Antibody variants against a clostridial DUF3870 protein

The target is a DUF3870 domain-containing protein from Clostridia, and the binder is an antibody Fv.

Target sequence: MGKVHDLTGVQILNYDKNTIYVTGLAKTSKTDPISDIFSTFFVGVMVNSTDNKIIDFTCNTVSQKTSSFIESIIVGYNLLEDMDEIVSQIERRFLGTAQKALIVALKDAQNKYKMFKESGISS

Starting design: VH: EVQLVQSGAEVKKPGESLKISCKGSGYTSTIHRIGWVRQMPGKGLEWMGLINFSDGKTEYSPSFQGQVTISADKSITTAYLQWSSLKASDTAMYYCARGIFSPHPDDQSWGQGTLVTVSS VL: DIVMTQTPLSSPVTLGQPASISCRSSQSLLYRRGRYQLSWLQQRPGQPPRLLIYEASNRASGVPDRFSGSGAGTDFTLKISRVEAEDVGVYYCMQNLHSPYTFGGGTKVEIK

Computed backbone of the complex, before any changes:
Amino acid sequence: MGKVHDLTGVQILNYDKNTIYVTGLAKTSKTDPISDIFSTFFVGVMVNSTDNKIIDFTCNTVSQKTSSFIESIIVGYNLLEDMDEIVSQIERRFLGTAQKALIVALKDAQNKYKMFKESGISS
Amino acid sequence: EVQLVQSGAEVKKPGESLKISCKGSGYTSTIHRIGWVRQMPGKGLEWMGLINFSDGKTEYSPSFQGQVTISADKSITTAYLQWSSLKASDTAMYYCARGIFSPHPDDQSWGQGTLVTVSS
Amino acid sequence: DIVMTQTPLSSPVTLGQPASISCRSSQSLLYRRGRYQLSWLQQRPGQPPRLLIYEASNRASGVPDRFSGSGAGTDFTLKISRVEAEDVGVYYCMQNLHSPYTFGGGTKVEIK
Repeated sequence: MGKVHDLTGVQILNYDKNTIYVTGLAKTSKTDPISDIFSTFFVGVMVNSTDNKIIDFTCNTVSQKTSSFIESIIVGYNLLEDMDEIVSQIERRFLGTAQKALIVALKDAQNKYKMFKESGISS
Repeated sequence: EVQLVQSGAEVKKPGESLKISCKGSGYTSTIHRIGWVRQMPGKGLEWMGLINFSDGKTEYSPSFQGQVTISADKSITTAYLQWSSLKASDTAMYYCARGIFSPHPDDQSWGQGTLVTVSS
Repeated sequence: DIVMTQTPLSSPVTLGQPASISCRSSQSLLYRRGRYQLSWLQQRPGQPPRLLIYEASNRASGVPDRFSGSGAGTDFTLKISRVEAEDVGVYYCMQNLHSPYTFGGGTKVEIK
């Protein structure tokens, strides 16, 4: 769900009550060389709980273009069922030292969301 | 590049069972879901359902839920469409396709089609 | 279910002249940031469908530039700037935003 304004470029997103914000982390450690570039890599994934599709994305990068590019890859995929496709897209299109951290953080978010769905919610 | 090759045409009688196949080749690691599309003679395209190879889960169009079974064998990158008891109204061309239901559908492949004829 | 309505049902056209096909969805196909989950498929006689246009306006690889897509929200158009003999076939719009995924009824393009 979302709202797009016209060609003025202003985009206003309204999240309905079925939107779940789930986070994922790729922890830093001294034994993980990729983690040394980022002390903690953080993703925020907004998911429509009725169809489990990703509707928005954020992460703790210094570049808004990086966050927007990752968003362009993953929005629309089913967080529970499409992780293999998401990973494939990231491996092909998001090159660099943060790639593995992004994948780990997204899988962490998926796991948290799986636990949410399995708990039957509100418990 | 990815190719989808379907099993050959079938001529059947009402009440018989049938299982048709759709085998992927080429860069098969990029095949995550296979969908099935029906085209009745002289008619348009209808989405029947799809299967996700990673977990074997299926999704059916409400019009086809309970009418067919979609399955897969990941080890040979093959999806199947199956009827337990064919009807004359099942006479149609059946296509498999990948990527057409992705939020990024620019990388898609279609099988060549399998003609199923069900008649007395 | 999102209903996809195509017009016209048949489009006989003189070689070299333009053709225009309309597709209307029963609800917005907006996905994110001006991106629409609307595809156009071409089915030549005796062949499987093939992708022409994705996300309303992007040509698929290998599709001639005489094919263009436009539109937003619920109203979309496929244009063929100069129809050639190889363009004979049936054209379908398809939405891939919400399951069940649905197709328009098709538009037959033929040379008159």

The site centres on two helical stretches of the target, one bearing E71 to I73 and the other D82, D84 and E85. The segment between them presents V75, G76, Y77 and E81. Antibody residues are marked HC (heavy chain) or LC (light chain), unmarked residues belong to the target, and numbering is sequential along each chain. All structures and effects on binding described here are computed rather than measured.

The first design makes the change HC D55Y in CDR-H2, where the aspartate only grazes E81. Against the target, this makes for a better predicted binder, which becomes the incumbent, the design on which further changes are built. The tyrosine rests against E81, and HC S54 now meets D84. Replacing a negative charge beside a glutamate with a broad neutral ring probably eases repulsion and adds contact.

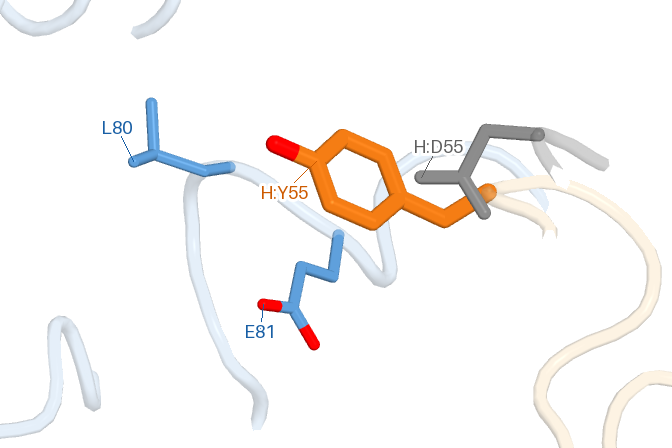
HC D55Y is shown with the old side chain in gray, the new one in orange, and target L80 and E81 in blue. Dashes in these pictures mark polar contacts in a single prediction; the text goes by what most predictions agree on, which may be fewer bonds.

HC K57I replaces a lysine that lies along E81 and forms a salt bridge with it. The variant is predicted to bind less strongly than the incumbent and is set aside. Isoleucine still touches E81 but cannot pair with its charge, which seems to matter in this background.

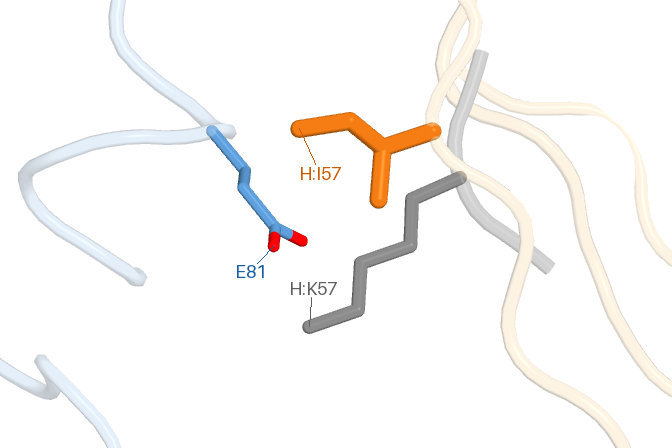
HC K57I is shown beside target E81.

HC R33S removes a CDR-H1 arginine that pairs with E85. Here the prediction is that binding is flat, so the incumbent stays. Serine makes no lasting contact, but LC Y31 gains hydrogen bonds to the backbone of V75 and G76, which may offset the lost bridge.

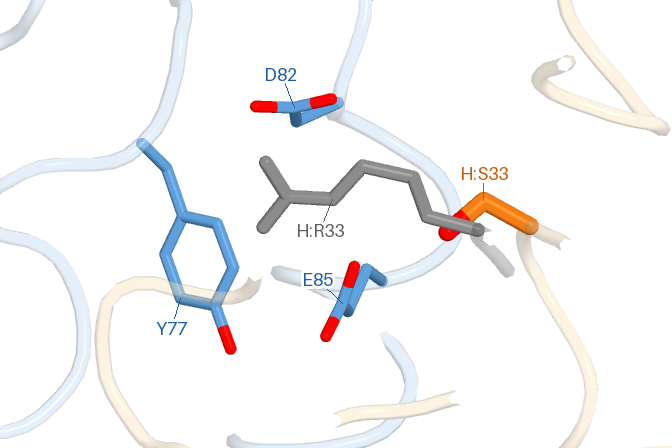
HC R33S is shown with target Y77, D82 and E85.

HC S102I alters a CDR-H3 serine that hydrogen-bonds to E85. It makes for an essentially unchanged binder in the prediction and is not kept. Isoleucine only brushes Y77, E85 and Q89, while HC H32 gains a hydrogen bond to S88, apparently an even trade.

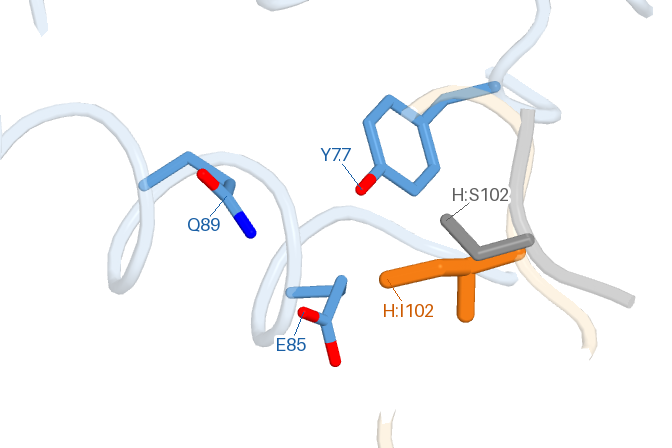
HC S102I is shown with target Y77, E85 and Q89.

LC R33M changes a CDR-L1 arginine that, in the incumbent, lies against I12. The variant is expected to bind about as strongly as the incumbent, which is retained. Methionine scarcely reaches Q11, suggesting that contact with this part of the target contributes little.

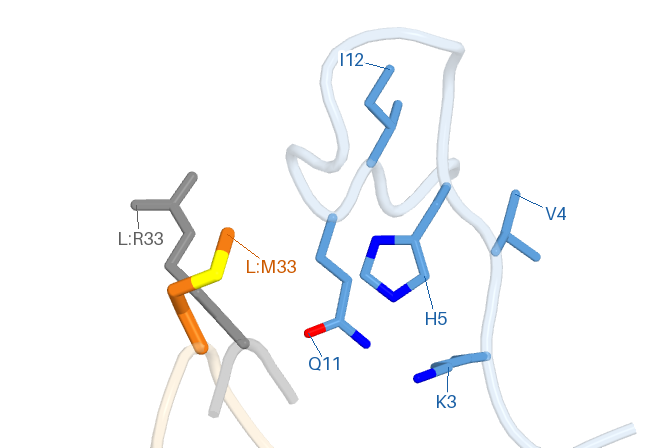
LC R33M is shown with target K3, V4, H5, Q11 and I12.

HC N52R replaces a CDR-H2 asparagine that hydrogen-bonds to D82 and the backbone of E81. Predicted binding is up, and this design becomes the incumbent. Arginine lies against both acids and forms salt bridges with them, while HC D106 gains one with R92. A long cationic side chain spanning neighbouring carboxylates is the likely advantage.

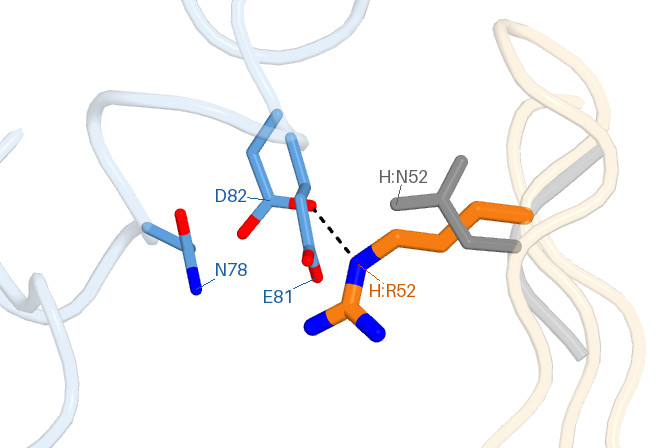
HC N52R is shown with target N78, E81 and D82.

LC Y31L exchanges a CDR-L1 tyrosine that sits against V75. This makes for a better modelled binder, and the change is carried forward. Leucine keeps the V75 contact, while HC H104 shifts its backbone hydrogen bonding from V75 to S72 and I73. HC S54 regains a contact with D84 lost in the previous design, and the HC D106 bridge disappears. A smaller aliphatic group may suit the valine and let the other loops settle differently.

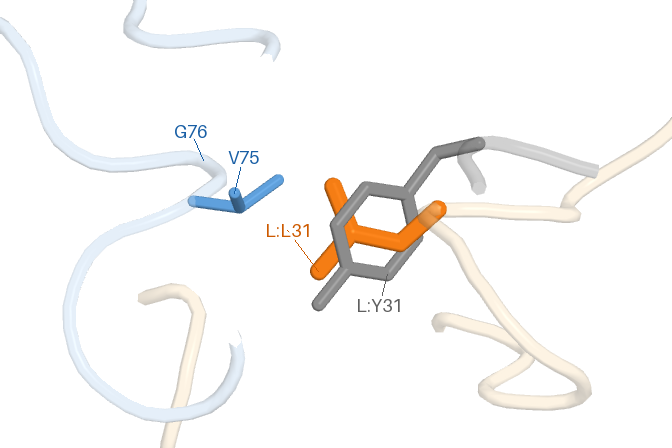
LC Y31L is shown with target V75 and G76.

LC L31I swaps that leucine on V75 for its isomer. The variant is predicted to bind about as strongly as the incumbent, so leucine stays. Isoleucine also covers V75, although HC S54 loses D84. The valine appears indifferent to where its partner branches.

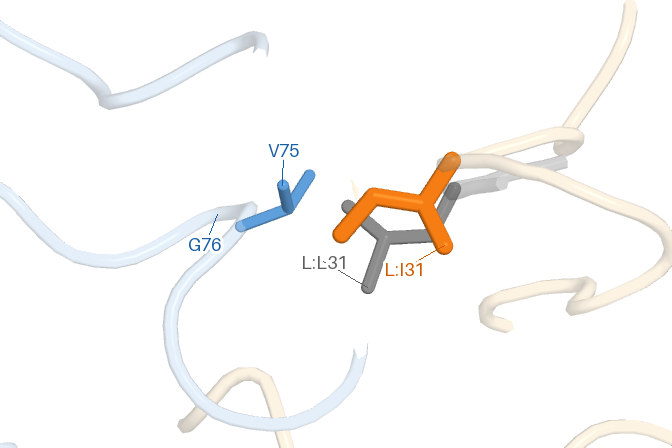
LC L31I is shown with target V75 and G76.

HC K57V removes the lysine that still touches and pairs with E81. The computed call is that binding is flat, and the incumbent stands. Valine touches E81 without a salt bridge, and HC Y55 slips off that residue. Isoleucine was tried before HC R52 supplied another positive partner for E81, which may explain why the lysine is now dispensable, though the substituents also differ.

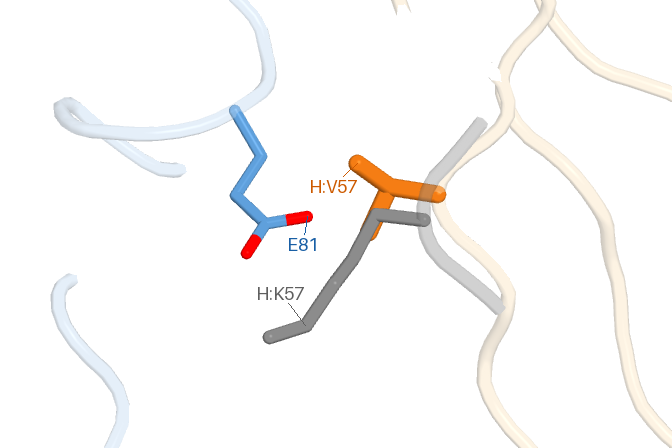
HC K57V is shown beside target E81.

LC R32H changes an arginine that bridges to D56 and E71, rests on E71 and V75, and lies near the like charge of K3. It makes for a binder of much the same predicted strength and is not adopted. Histidine keeps the packing and hydrogen-bonds to E71 and the backbone of I55. These bonds, with less repulsion from K3, plausibly balance the lost bridges.

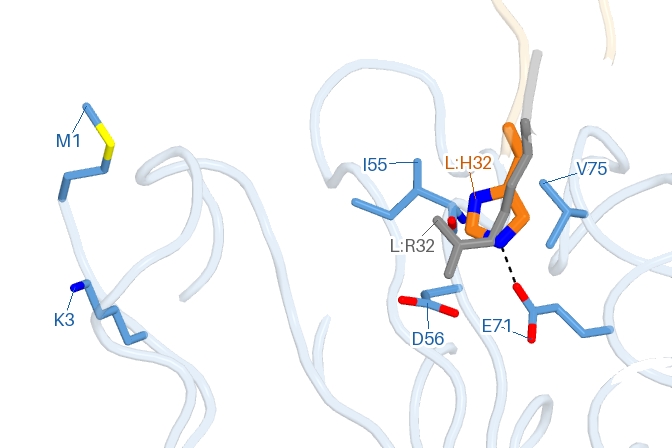
LC R32H is shown with target K3, I55, D56, E71 and V75.

HC K57R puts arginine in place of the lysine paired with E81. The variant is expected to bind about as well as the incumbent, which remains. Arginine reproduces both the packing and the salt bridge, so it seems to offer nothing extra.

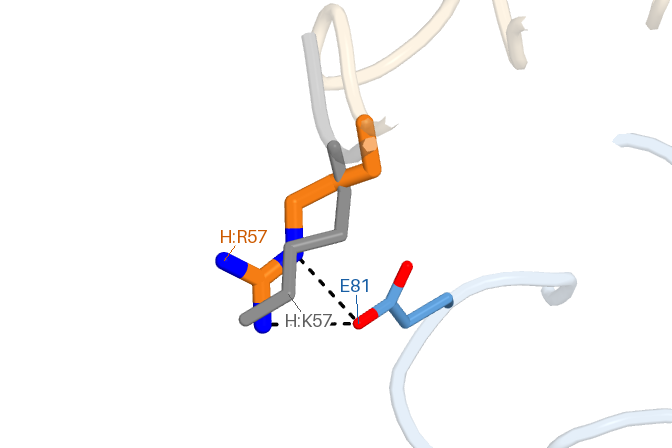
HC K57R is shown beside target E81.

HC H32Y replaces a CDR-H1 histidine that lies against D84 and E85 and hydrogen-bonds to D84. Modelled binding is level, and histidine is retained. Tyrosine covers the same acids and bonds to S88 instead, so either polar ring appears to serve.

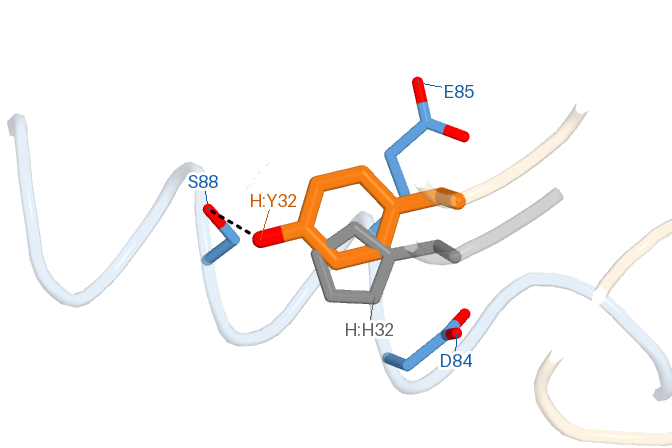
HC H32Y is shown with target D84, E85 and S88.

HC K57N trades the lysine bridging to E81 for a short amide. This makes for no clear difference in predicted binding, leaving the incumbent in place. Asparagine hydrogen-bonds to E81, and HC Y55 loses its packing there. As with valine, HC R52 may provide enough positive charge.

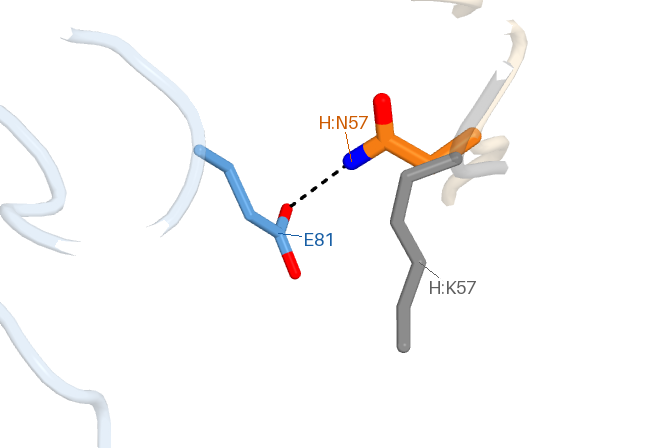
HC K57N is shown beside target E81.

HC R33N changes an arginine that now pairs with both D82 and E85. The variant is predicted to match the incumbent and is not taken forward. Asparagine hydrogen-bonds to E85, while HC R52 gains packing against D82 and HC Y55 against L80. However, HC H32 loses its bond to D84, HC K57 loses its bridge, and HC E59 approaches the like charge of E81. The contacts do not readily explain why this costs so little.

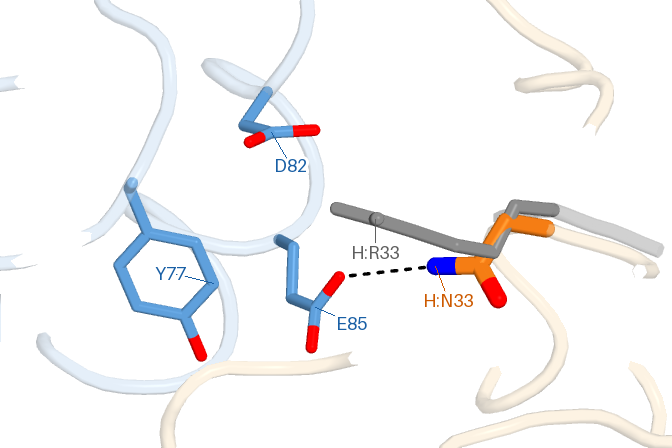
HC R33N is shown with target Y77, D82 and E85.

HC S102R replaces a serine that by now only skims E85. The call is that predicted binding is flat, and serine stays. Arginine hydrogen-bonds to Y77, and HC D106 pairs with R92. HC H104 gains a bond to the V75 backbone but loses its hold on I73 and Y77, so gains and losses may cancel.

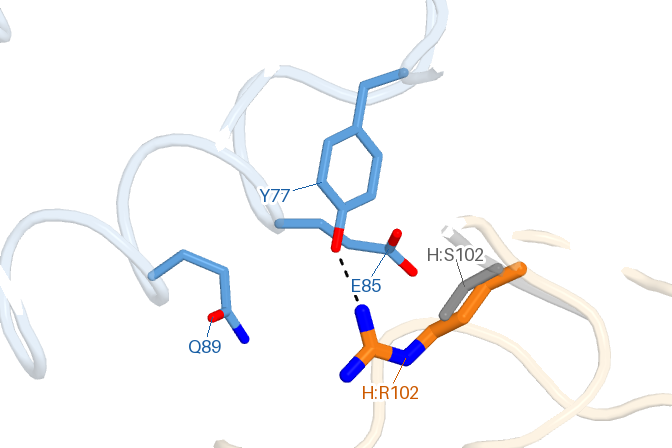
HC S102R is shown with target Y77, E85 and Q89.

The best design of the series is HC N52R + HC D55Y + LC Y31L. It is predicted to bind far better than the start, and its interface is modelled with confidence.

Final design: VH: EVQLVQSGAEVKKPGESLKISCKGSGYTSTIHRIGWVRQMPGKGLEWMGLIRFSYGKTEYSPSFQGQVTISADKSITTAYLQWSSLKASDTAMYYCARGIFSPHPDDQSWGQGTLVTVSS VL: DIVMTQTPLSSPVTLGQPASISCRSSQSLLLRRGRYQLSWLQQRPGQPPRLLIYEASNRASGVPDRFSGSGAGTDFTLKISRVEAEDVGVYYCMQNLHSPYTFGGGTKVEIK

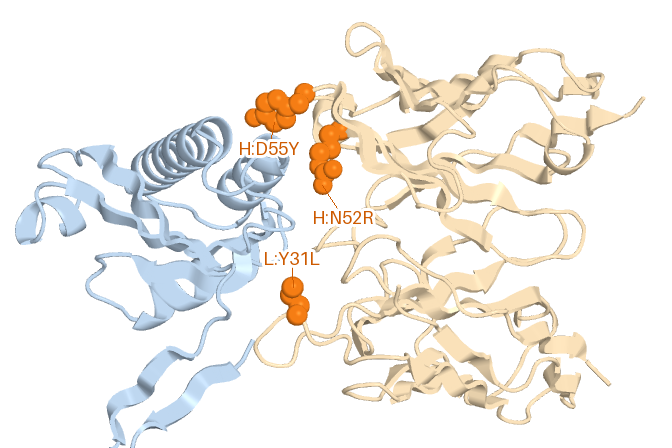
The final complex is shown with the target in pale blue, the binder in pale orange, and the side chains that differ from the start as orange spheres.

The predictions favor a binder that meets the acidic patch around E81 and D82 with arginine at HC 52 and a neutral ring, tyrosine, at HC 55. Against V75 they favor an aliphatic side chain at LC 31, either leucine or isoleucine. In the modelled complex, HC P103 covers G76 and Y77, while HC H104 bonds to the backbone of S72 and I73, although neither position is varied here.

Elsewhere the predictions allow latitude. HC 32 accepts histidine or tyrosine, LC 32 accepts arginine or histidine, and the changes tried at HC 33, HC 102 and LC 33 make little difference, so a visible salt bridge is not always a needed one. They disfavor aspartate at HC 55, tyrosine at LC 31, and replacing the lysine at HC 57 with isoleucine when E81 has no other positive partner.